The binder covers a stretch of helix and loop on the target, a nitroreductase domain-containing protein from Actinomycetes. Structures and binding outcomes alike are computed, not measured, and may be mistaken.

Target sequence: MTPTPPPAQEALPGAAVDAVSHCMRTLRSVRRFLPADVDQATIDFVLEHTVQAGSAKNRQPWRFVVVRDRGTMATLGGWYRRGWQVMATRIRTSPDAGAAAAEHMRQMRQGLALTEHLASAPVAVVACFVPIPRNPANFFGGASIYPAIQNLLLAARAVGLGATLTTIQSLDMLEDSDHASLTAELRAILGIPADVVPAAVIPLGWPATPFGETRRQPVHAVAYAERWGNPWAGETNLALAGDCRA

Starting binder: GKKLRIELEVDDDGDEEKIIIVVSDDDEDAYAKFMLLIMLALVDEMKVDDTDEELVEKAVDNPKIMKQLRKDVAKAQGLDPDTVTGIKIELEVD

Structure prediction before any mutation:
Amino acid sequence: MTPTPPPAQEALPGAAVDAVSHCMRTLRSVRRFLPADVDQATIDFVLEHTVQAGSAKNRQPWRFVVVRDRGTMATLGGWYRRGWQVMATRIRTSPDAGAAAAEHMRQMRQGLALTEHLASAPVAVVACFVPIPRNPANFFGGASIYPAIQNLLLAARAVGLGATLTTIQSLDMLEDSDHASLTAELRAILGIPADVVPAAVIPLGWPATPFGETRRQPVHAVAYAERWGNPWAGETNLALAGDCRA
Amino acid sequence: GKKLRIELEVDDDGDEEKIIIVVSDDDEDAYAKFMLLIMLALVDEMKVDDTDEELVEKAVDNPKIMKQLRKDVAKAQGLDPDTVTGIKIELEVD
């Protein structure tokens, strides 16, 4: 006799479940935008849902700078291009550069697209967090800001906006960094306080390319049952998932 | 398909030789290794829509870029860059 499962408290209707699934499955980075503006109500919808993320102790440490000014967007474009050039220099001088060449080629081309098109986005959101003292890795800041950013990306997708997320300023955090600070430059452009961390720059706009389903590893390649390495779906599900073994 | 041909001229104390590297885009890893070096040398010149052919043309037309590529390719081949005196790069498209 199979025990009765607990009653559902409130499940979404099937059509709403399908809509959530569709947004998640088609959330692709968009780096080129149509020239059409994004109105205030649409930006407000995205931001209202962004702030629904969970955060450590409900501290809500996120702060967002919303940029629409064409001159400021052009300056952000120049800032990103400098970061892309720093990245290219590091790839060229890295001891492992040749070992991951195809991946680096894709990285270079994706970044190049953003150097060409970031300034033409109608909107950029700069997602920041206020650090928690005595967290040397800033783990709790990152654990809060990136769920909020994911909500931002999903809300944008739901209303037909495209976006991409760049963390190019994280190049400052590399041990052998000798370039002028990308983070300090971003703070200067936007008036961000020295003790606030700009975690990402997120250009938003109407996509110049169609949405399509993303490609991801199957769940069996990345999930384990009970303990590391134990197959999530057992042998039967491994057969359905094909050759997804390490 | 595409074939990237790279010729290095080596002069080690009067002993001259050529090293010829031919990589097809059928060997994705080998092709990407050298194509990436070309792209990195062109960081200030490349455009979003540049094809591999256009990238190679930009590199070949620029003596500064070719000088950098000579050093970078020599290092990738485990050669002393000081012994590599010349480089030629061609892209053949079927």
């Amino acid at each position: 006799m199979t025990p009765t499962p607990p009653p559902a408290q409130e499940a979404l209707p099937g059509a709403a479940v399908d809509a959530v699934s569709h947004c998640m499955r088609t959330l692709r980075s968009v780096r080129r935008f149509l020239p059409a503006d994004v109105d205030q109500a649409t930006i407000d919808f995205v931001l209202e849902h962004t702030v629904q993320a969970g955060s450590a102790k409900n501290r809500q440490p996120w702060r967002f700078v919303v940029v629409r000014d064409r001159g400021t967007m052009a300056t952000l474009g120049g800032w990103y291009r400098r970061g892309w050039q720093v990245m290219a220099t590091r790839i060229r001088t890295s001891p492992d550069a040749g070992a991951a060449a195809a991946e680096h080629m894709r990285q270079m081309r994706q970044g190049l697209a953003l150097t060409e098109h970031l300034a033409s986005a109608p909107v950029a959101v700069v997602a920041c967090f206020v650090p928690i003292p005595r967290n040397p890795a800033n783990f709790f800041g990152g654990a809060s800001i990136y769920p909020a950013i994911q909500n931002l990306l999903l809300a944008a997708r739901a209303v037909g906006l495209g976006a991409t997320l760049t963390t190019i300023q994280s190049l400052d955090m590399l041990e052998d960094s000798d370039h002028a600070s990308l983070t300090a430059e971003l703070r200067a452009i936007l008036g961000i306080p020295a003790d606030v961390v700009p975690a990402a720059v997120i250009p938003l706009g109407w996509p110049a390319t169609p949405f399509g389903e993303t490609r991801r590893q199957p769940v069996h390649a990345v999930a384990y049952a009970e303990r590391w390495g134990n197959p999530w779906a057992g042998e039967t599900n491994l057969a359905l998932a094909g050759d997804c073994r390490a | 398909g595409k074939k990237l041909r790279i010729e290095l001229e080596v002069d080690d104390d009067g002993d001259e030789e050529k090293i010829i590297i031919v990589v097809s885009d059928d060997d994705e890893d080998a092709y990407a290794k050298f194509m990436l070096l070309i792209m990195l040398a062109l960081v200030d010149e490349m455009k979003v829509d540049d094809t591999d052919e256009e990238l190679v043309e930009k590199a070949v037309d620029n003596p500064k870029i070719m000088k950098q590529l000579r050093k970078d390719v020599a290092k990738a081949q485990g050669l002393d860059p000081d012994t590599v005196t010349g480089i030629k790069i061609e892209l053949e498209v079927d």

Each candidate carries binder substitutions and is compared with the template, the best design so far.

## Candidate 1

Problem: How does L55T, in the binder's second helix, fare?

Solution: It is a poorer predicted binder. Leu55 grazes the target's Arg109, whereas the shorter threonine makes no lasting contact. The binder's Met46 also leaves the target's Trp84, so leucine may support neighbouring packing.

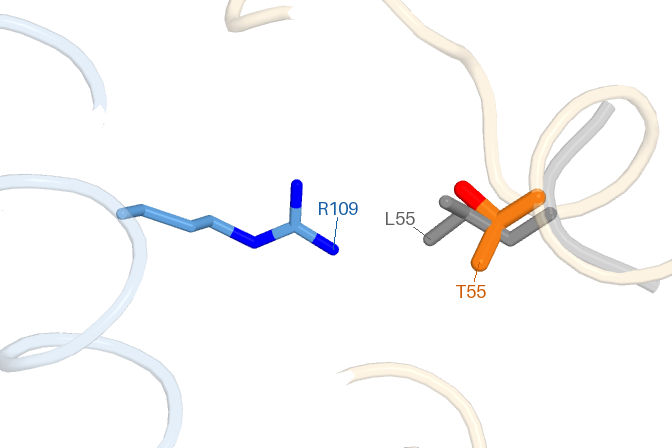
L55T beside Arg109, with the old side chain gray, the new one orange and target residues blue. Each close-up shows one of several predicted models, with close polar atoms joined by dashes; a bond that most other predictions lack is treated as absent in the text.

## Candidate 2

Problem: What follows from M39G, in the first helix?

Solution: The candidate is far less likely to bind, by the model. Met39 rests against the target's Met105 and Arg109; with glycine, the binder cannot be placed reliably. Glycine probably both removes that packing and loosens the helix.

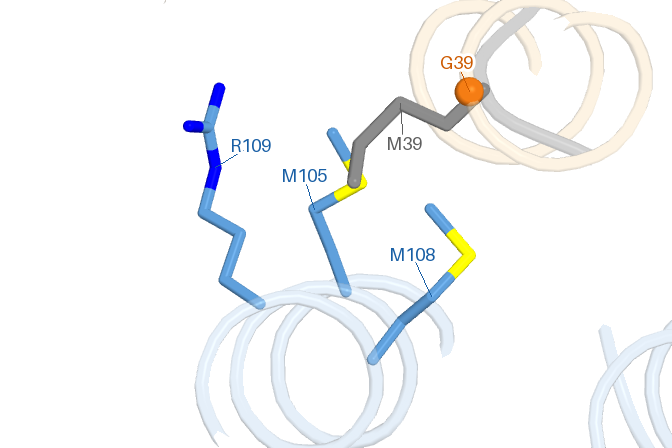
M39G with the target's Met105, Met108 and Arg109.

## Candidate 3

Problem: What does K33F do in the same helix?

Solution: It comes out behind in the prediction. Lys33 brushes the target's Ala101, while phenylalanine lies against Gly98. These contacts do not explain the decline.

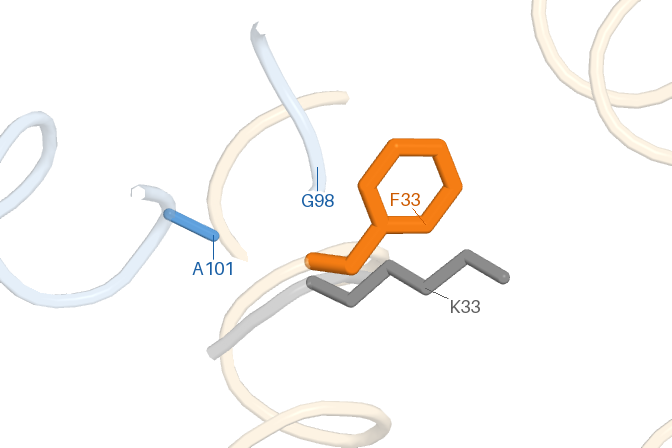
K33F with the target's Gly98 and Ala101.

## Candidate 4

Problem: How do M35F, L36P and M39L in the first helix combine with V43I in the following loop?

Solution: This is expected to be a much weaker binder. The original helix residues all meet the target's Met105, and Val43 sits against its Trp84, Gln85 and Ala88. No dependable arrangement survives. Helix-breaking proline is a suspect, but no substitution is tested alone.

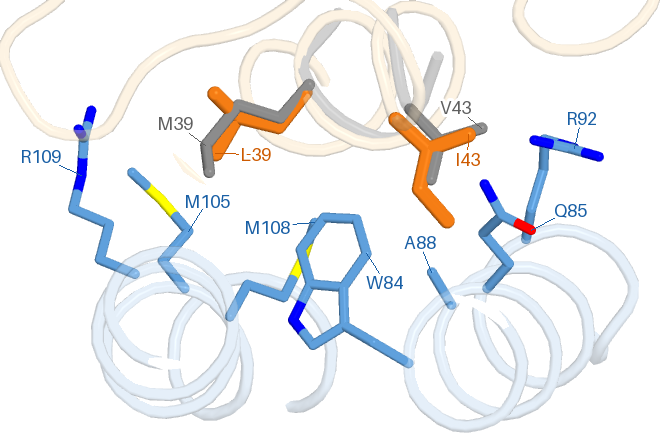
V43I and M39L with target residues including Trp84, Ala88 and Met105.

## Candidate 5

Problem: What happens when K33L joins the loop substitutions M46F, V48E and D49E?

Solution: The prediction puts this candidate behind. Phe46 keeps methionine's contacts with the target's Trp84 and Leu112, while positions 33 and 49 contribute little. Glu48 pairs with the target's Arg32 and hydrogen-bonds to His117, but gives up valine's packing on Leu112 and brings negative charge near Glu116. Repulsion may offset the gains, though the cause is not isolated.

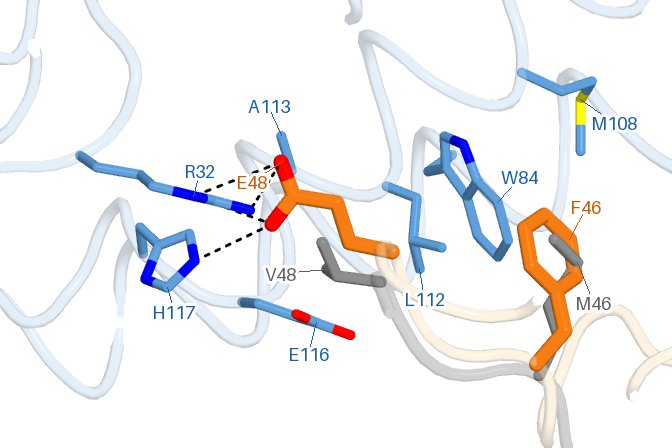
V48E and M46F with target residues including Arg32, Leu112, Glu116 and His117.

## Candidate 6

Problem: How do A32L and K33D in the first helix fare with D44E and M46T in the loop?

Solution: By the model, binding becomes much less likely. In the template, Ala32 nestles against the target's Ala101 and Ala102, Asp44 hydrogen-bonds to its Gln85, and Met46 covers its Trp84 and Leu112. The candidate's placement is uncertain. Leucine might crowd the alanines, but any of these substitutions could contribute.

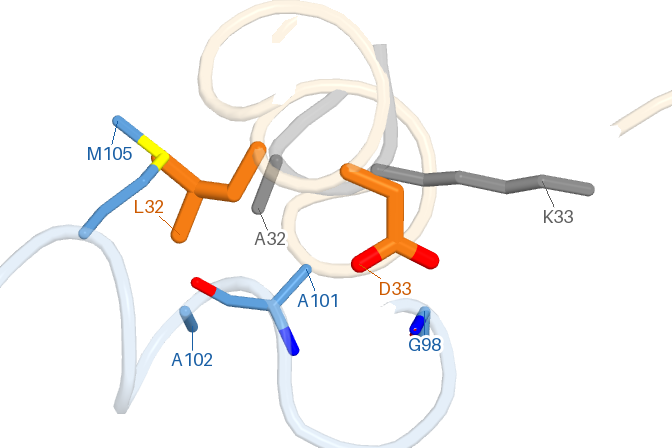
A32L and K33D, laid onto the template's pose, with the target's Gly98, Ala101, Ala102 and Met105.

## Candidate 7

Problem: What comes of E28D in the first helix with D72V in the third?

Solution: The pair gives a poorer predicted binder. Light touches vanish between Glu28 and the target's Ala102, and between Asp72 and its Arg92. The binder's Lys33, Leu36 and Leu40 gain contacts, so the cause is unclear.

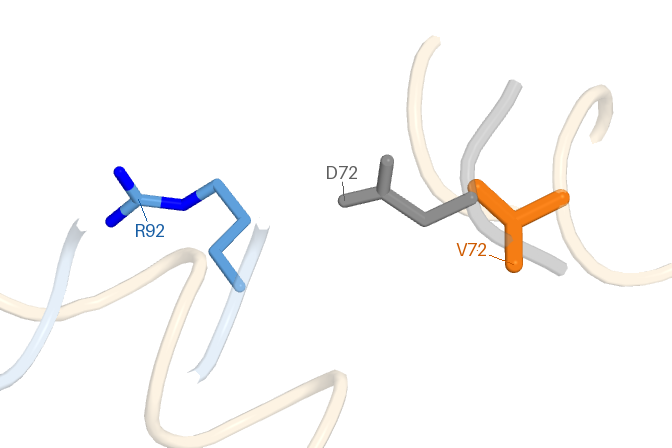
D72V with the target's Arg92.

## Candidate 8

Problem: How does the loop respond to V43Y?

Solution: The binder is expected to be weaker. Of valine's target partners, Trp84, Gln85 and Ala88, tyrosine keeps only Gln85. The binder's Met46 also loses Trp84, suggesting that the large ring fits poorly.

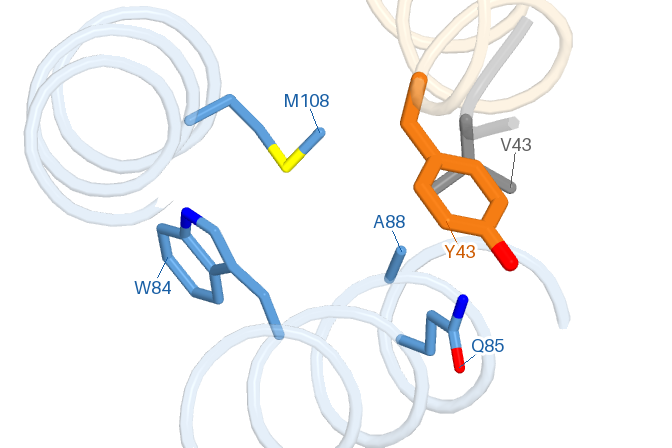
V43Y with the target's Trp84, Gln85, Ala88 and Met108.

## Candidate 9

Problem: What is the effect of V48S, further along that loop?

Solution: It comes out ahead in the prediction and becomes the template. Serine retains valine's packing on the target's Leu112 and Ala113, and hydrogen-bonds to Glu116, including through the backbone. A small, neutral hydroxyl seems to suit this acidic neighbour. Nearby, the binder's Asp50 gains a backbone hydrogen bond with the target's Arg109, which Met39 stops contacting.

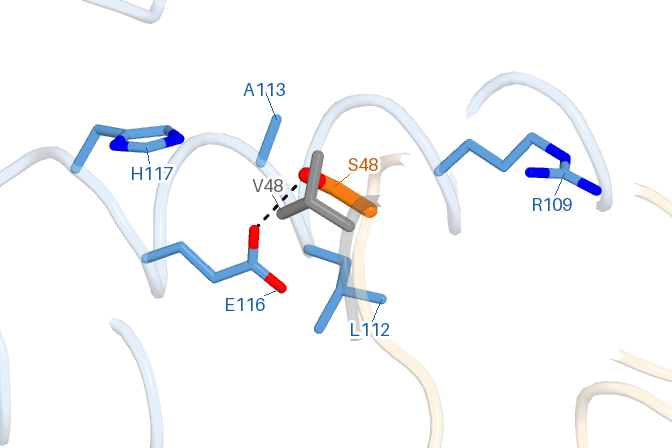
V48S with target residues including Leu112, Ala113 and Glu116.

## Candidate 10

Problem: How does D29Q in the first helix fare with K75R in the third?

Solution: The result is a better predicted binder, and both substitutions carry forward. Asp29 only skims the target's Gly98, whereas Gln29 hydrogen-bonds to Glu103 and the backbone of Ala101 and Ala102. Neither residue at binder position 75 holds a contact. The longer, neutral amide is therefore the likelier contributor, though it is not tested separately.

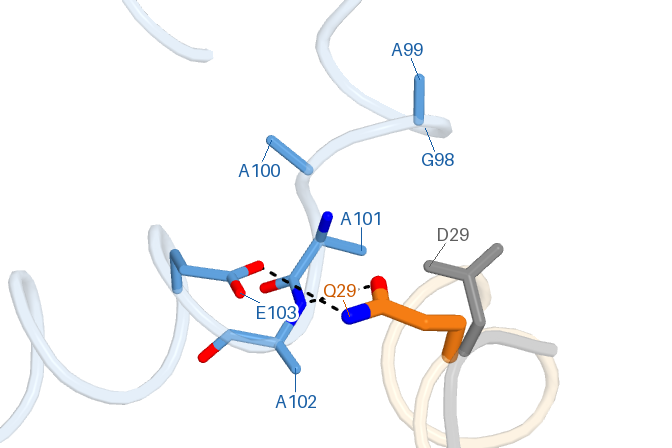
D29Q with the target's Gly98 through Glu103.

## Candidate 11

Problem: What follows from L40M in the first helix, D44E and D50E in the loop, and D52N in the second helix?

Solution: This candidate is less likely to bind, by the model. Met40 and Glu50 preserve their predecessors' contacts, while Glu44 loses faint ones with the target's Arg81 and Gln85. Asn52 reduces a salt bridge with the target's Arg109 to a hydrogen bond, plausibly part of the cost.

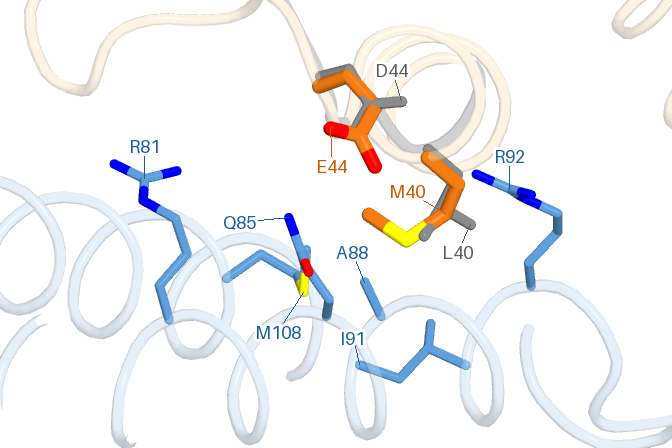
L40M and D44E with target residues including Arg81, Gln85, Ile91 and Arg92.

## Candidate 12

Problem: What does Q68M do in the third helix?

Solution: The prediction is about level, so the template stays. Unlike glutamine, methionine settles against the target's Arg92, but the binder's Arg75 now brings a like charge near that residue. The effects may cancel.

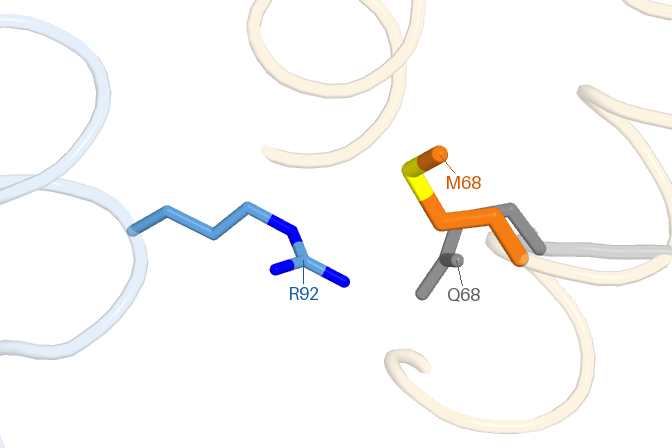
Q68M with the target's Arg92.

## Candidate 13

Problem: How do V43G, E45I and S48A in the loop combine with Q77E in the third helix?

Solution: They come out far behind in the prediction. Gly43 loses valine's backbone hydrogen bond with the target's Arg81 and most of its contact with Trp84. Ala48 keeps the backbone bond to the target's Glu116 but lacks serine's hydroxyl. Positions 45 and 77 remain out of contact, and the binder's Gln29 loses its bonds to the target backbone. Together these losses may outweigh a new salt bridge from Asp44 to the target's Arg81.

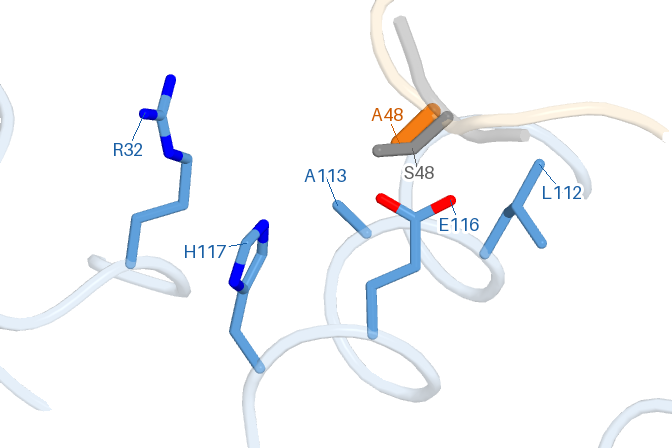
S48A with target residues including Leu112, Ala113 and Glu116.

## Candidate 14

Problem: What happens with I38M, M39F and L40R in the first helix plus M46V in the loop?

Solution: The candidate is expected to be a stronger binder and replaces the template. Where Met39 meets only the target's Met105, Phe39 also reaches Trp84, Met108, Arg109 and Leu112, a broad, largely nonpolar surface suited to a ring. Arg40 trades some of leucine's packing for contact with the target's Thr93 and hydrogen bonds to the backbone of Thr89 and Ile91. Val46 keeps the target's Leu112 and adds Trp84, while position 38 stays out of contact. This comparison cannot divide the credit.

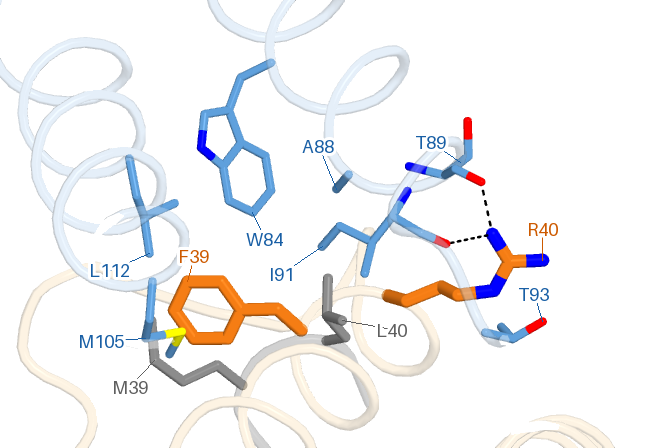
L40R and M39F with target residues including Trp84, Thr89, Ile91 and Met105.

## Candidate 15

Problem: How does D52Q, in the second helix, fare?

Solution: It is a much poorer predicted binder. Asp52 forms a salt bridge with the target's Arg109; glutamine makes no lasting contact. Together with the earlier asparagine candidate, this suggests that the negative charge matters.

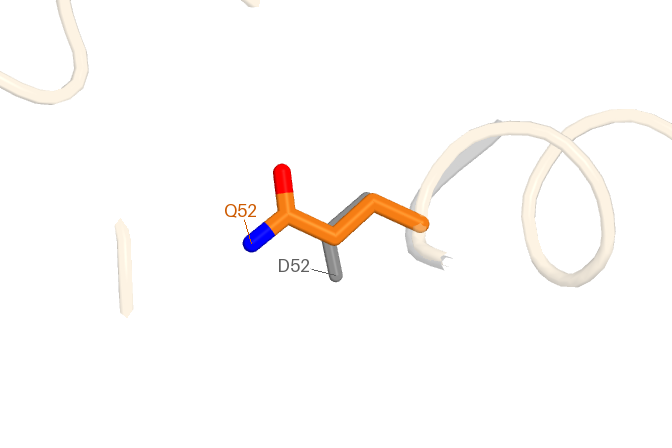
D52Q, with the old binder laid onto the new pose and no target residue near enough to draw.

## Candidate 16

Problem: What does F39M do in the first helix?

Solution: The model makes binding far less likely. Methionine keeps the target's Met105 and Met108 but loses the ring's contacts with Trp84, Arg109 and Leu112. The binder shifts, and its Lys33 leaves the target's Pro95 and Gly98. This lone reversal shows phenylalanine's predicted importance in this template.

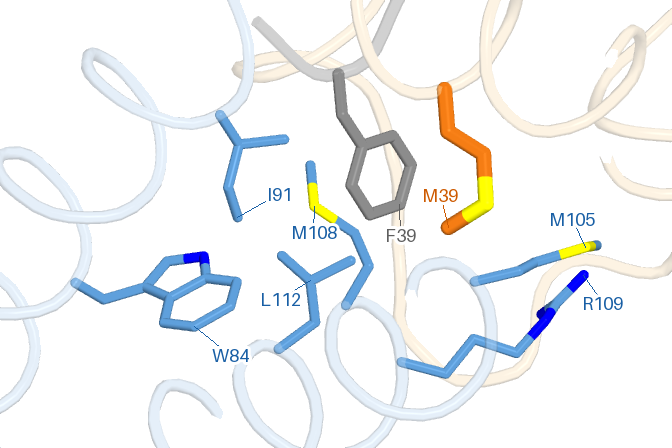
F39M with target residues including Trp84, Met105, Met108, Arg109 and Leu112.

## What the target wants

Candidate 14 is the best design, far ahead of the start in the prediction and with a confidently modelled interface. It carries D29Q, I38M, M39F, L40R, M46V, V48S and K75R.

Final binder: GKKLRIELEVDDDGDEEKIIIVVSDDDEQAYAKFMLLMFRALVDEVKSDDTDEELVEKAVDNPKIMKQLRKDVARAQGLDPDTVTGIKIELEVD

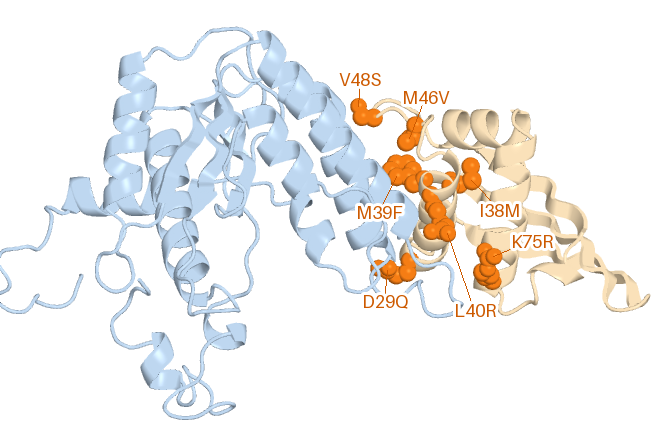
The final complex, with the target pale blue, the binder pale orange and side chains that differ from the start as orange spheres.

The predictions favor an aromatic ring at binder position 39, between the target's Trp84, Met105 and Leu112, flanked by nonpolar Met35, Leu36, Val43 and Val46. They also favor an acid at 52 for the target's Arg109 and a small hydroxyl at 48 for its Glu116. With less certainty, since the evidence comes from combined substitutions, they favor a small residue at 32 and long hydrogen-bond donors at 29 and 40 that reach the target's backbone.

They disfavor glycine or methionine at 39, phenylalanine at 33, tyrosine at 43, threonine at 55 and a neutral amide at 52. Proline in the first helix and an acid at 48 also look risky, though neither is tested alone.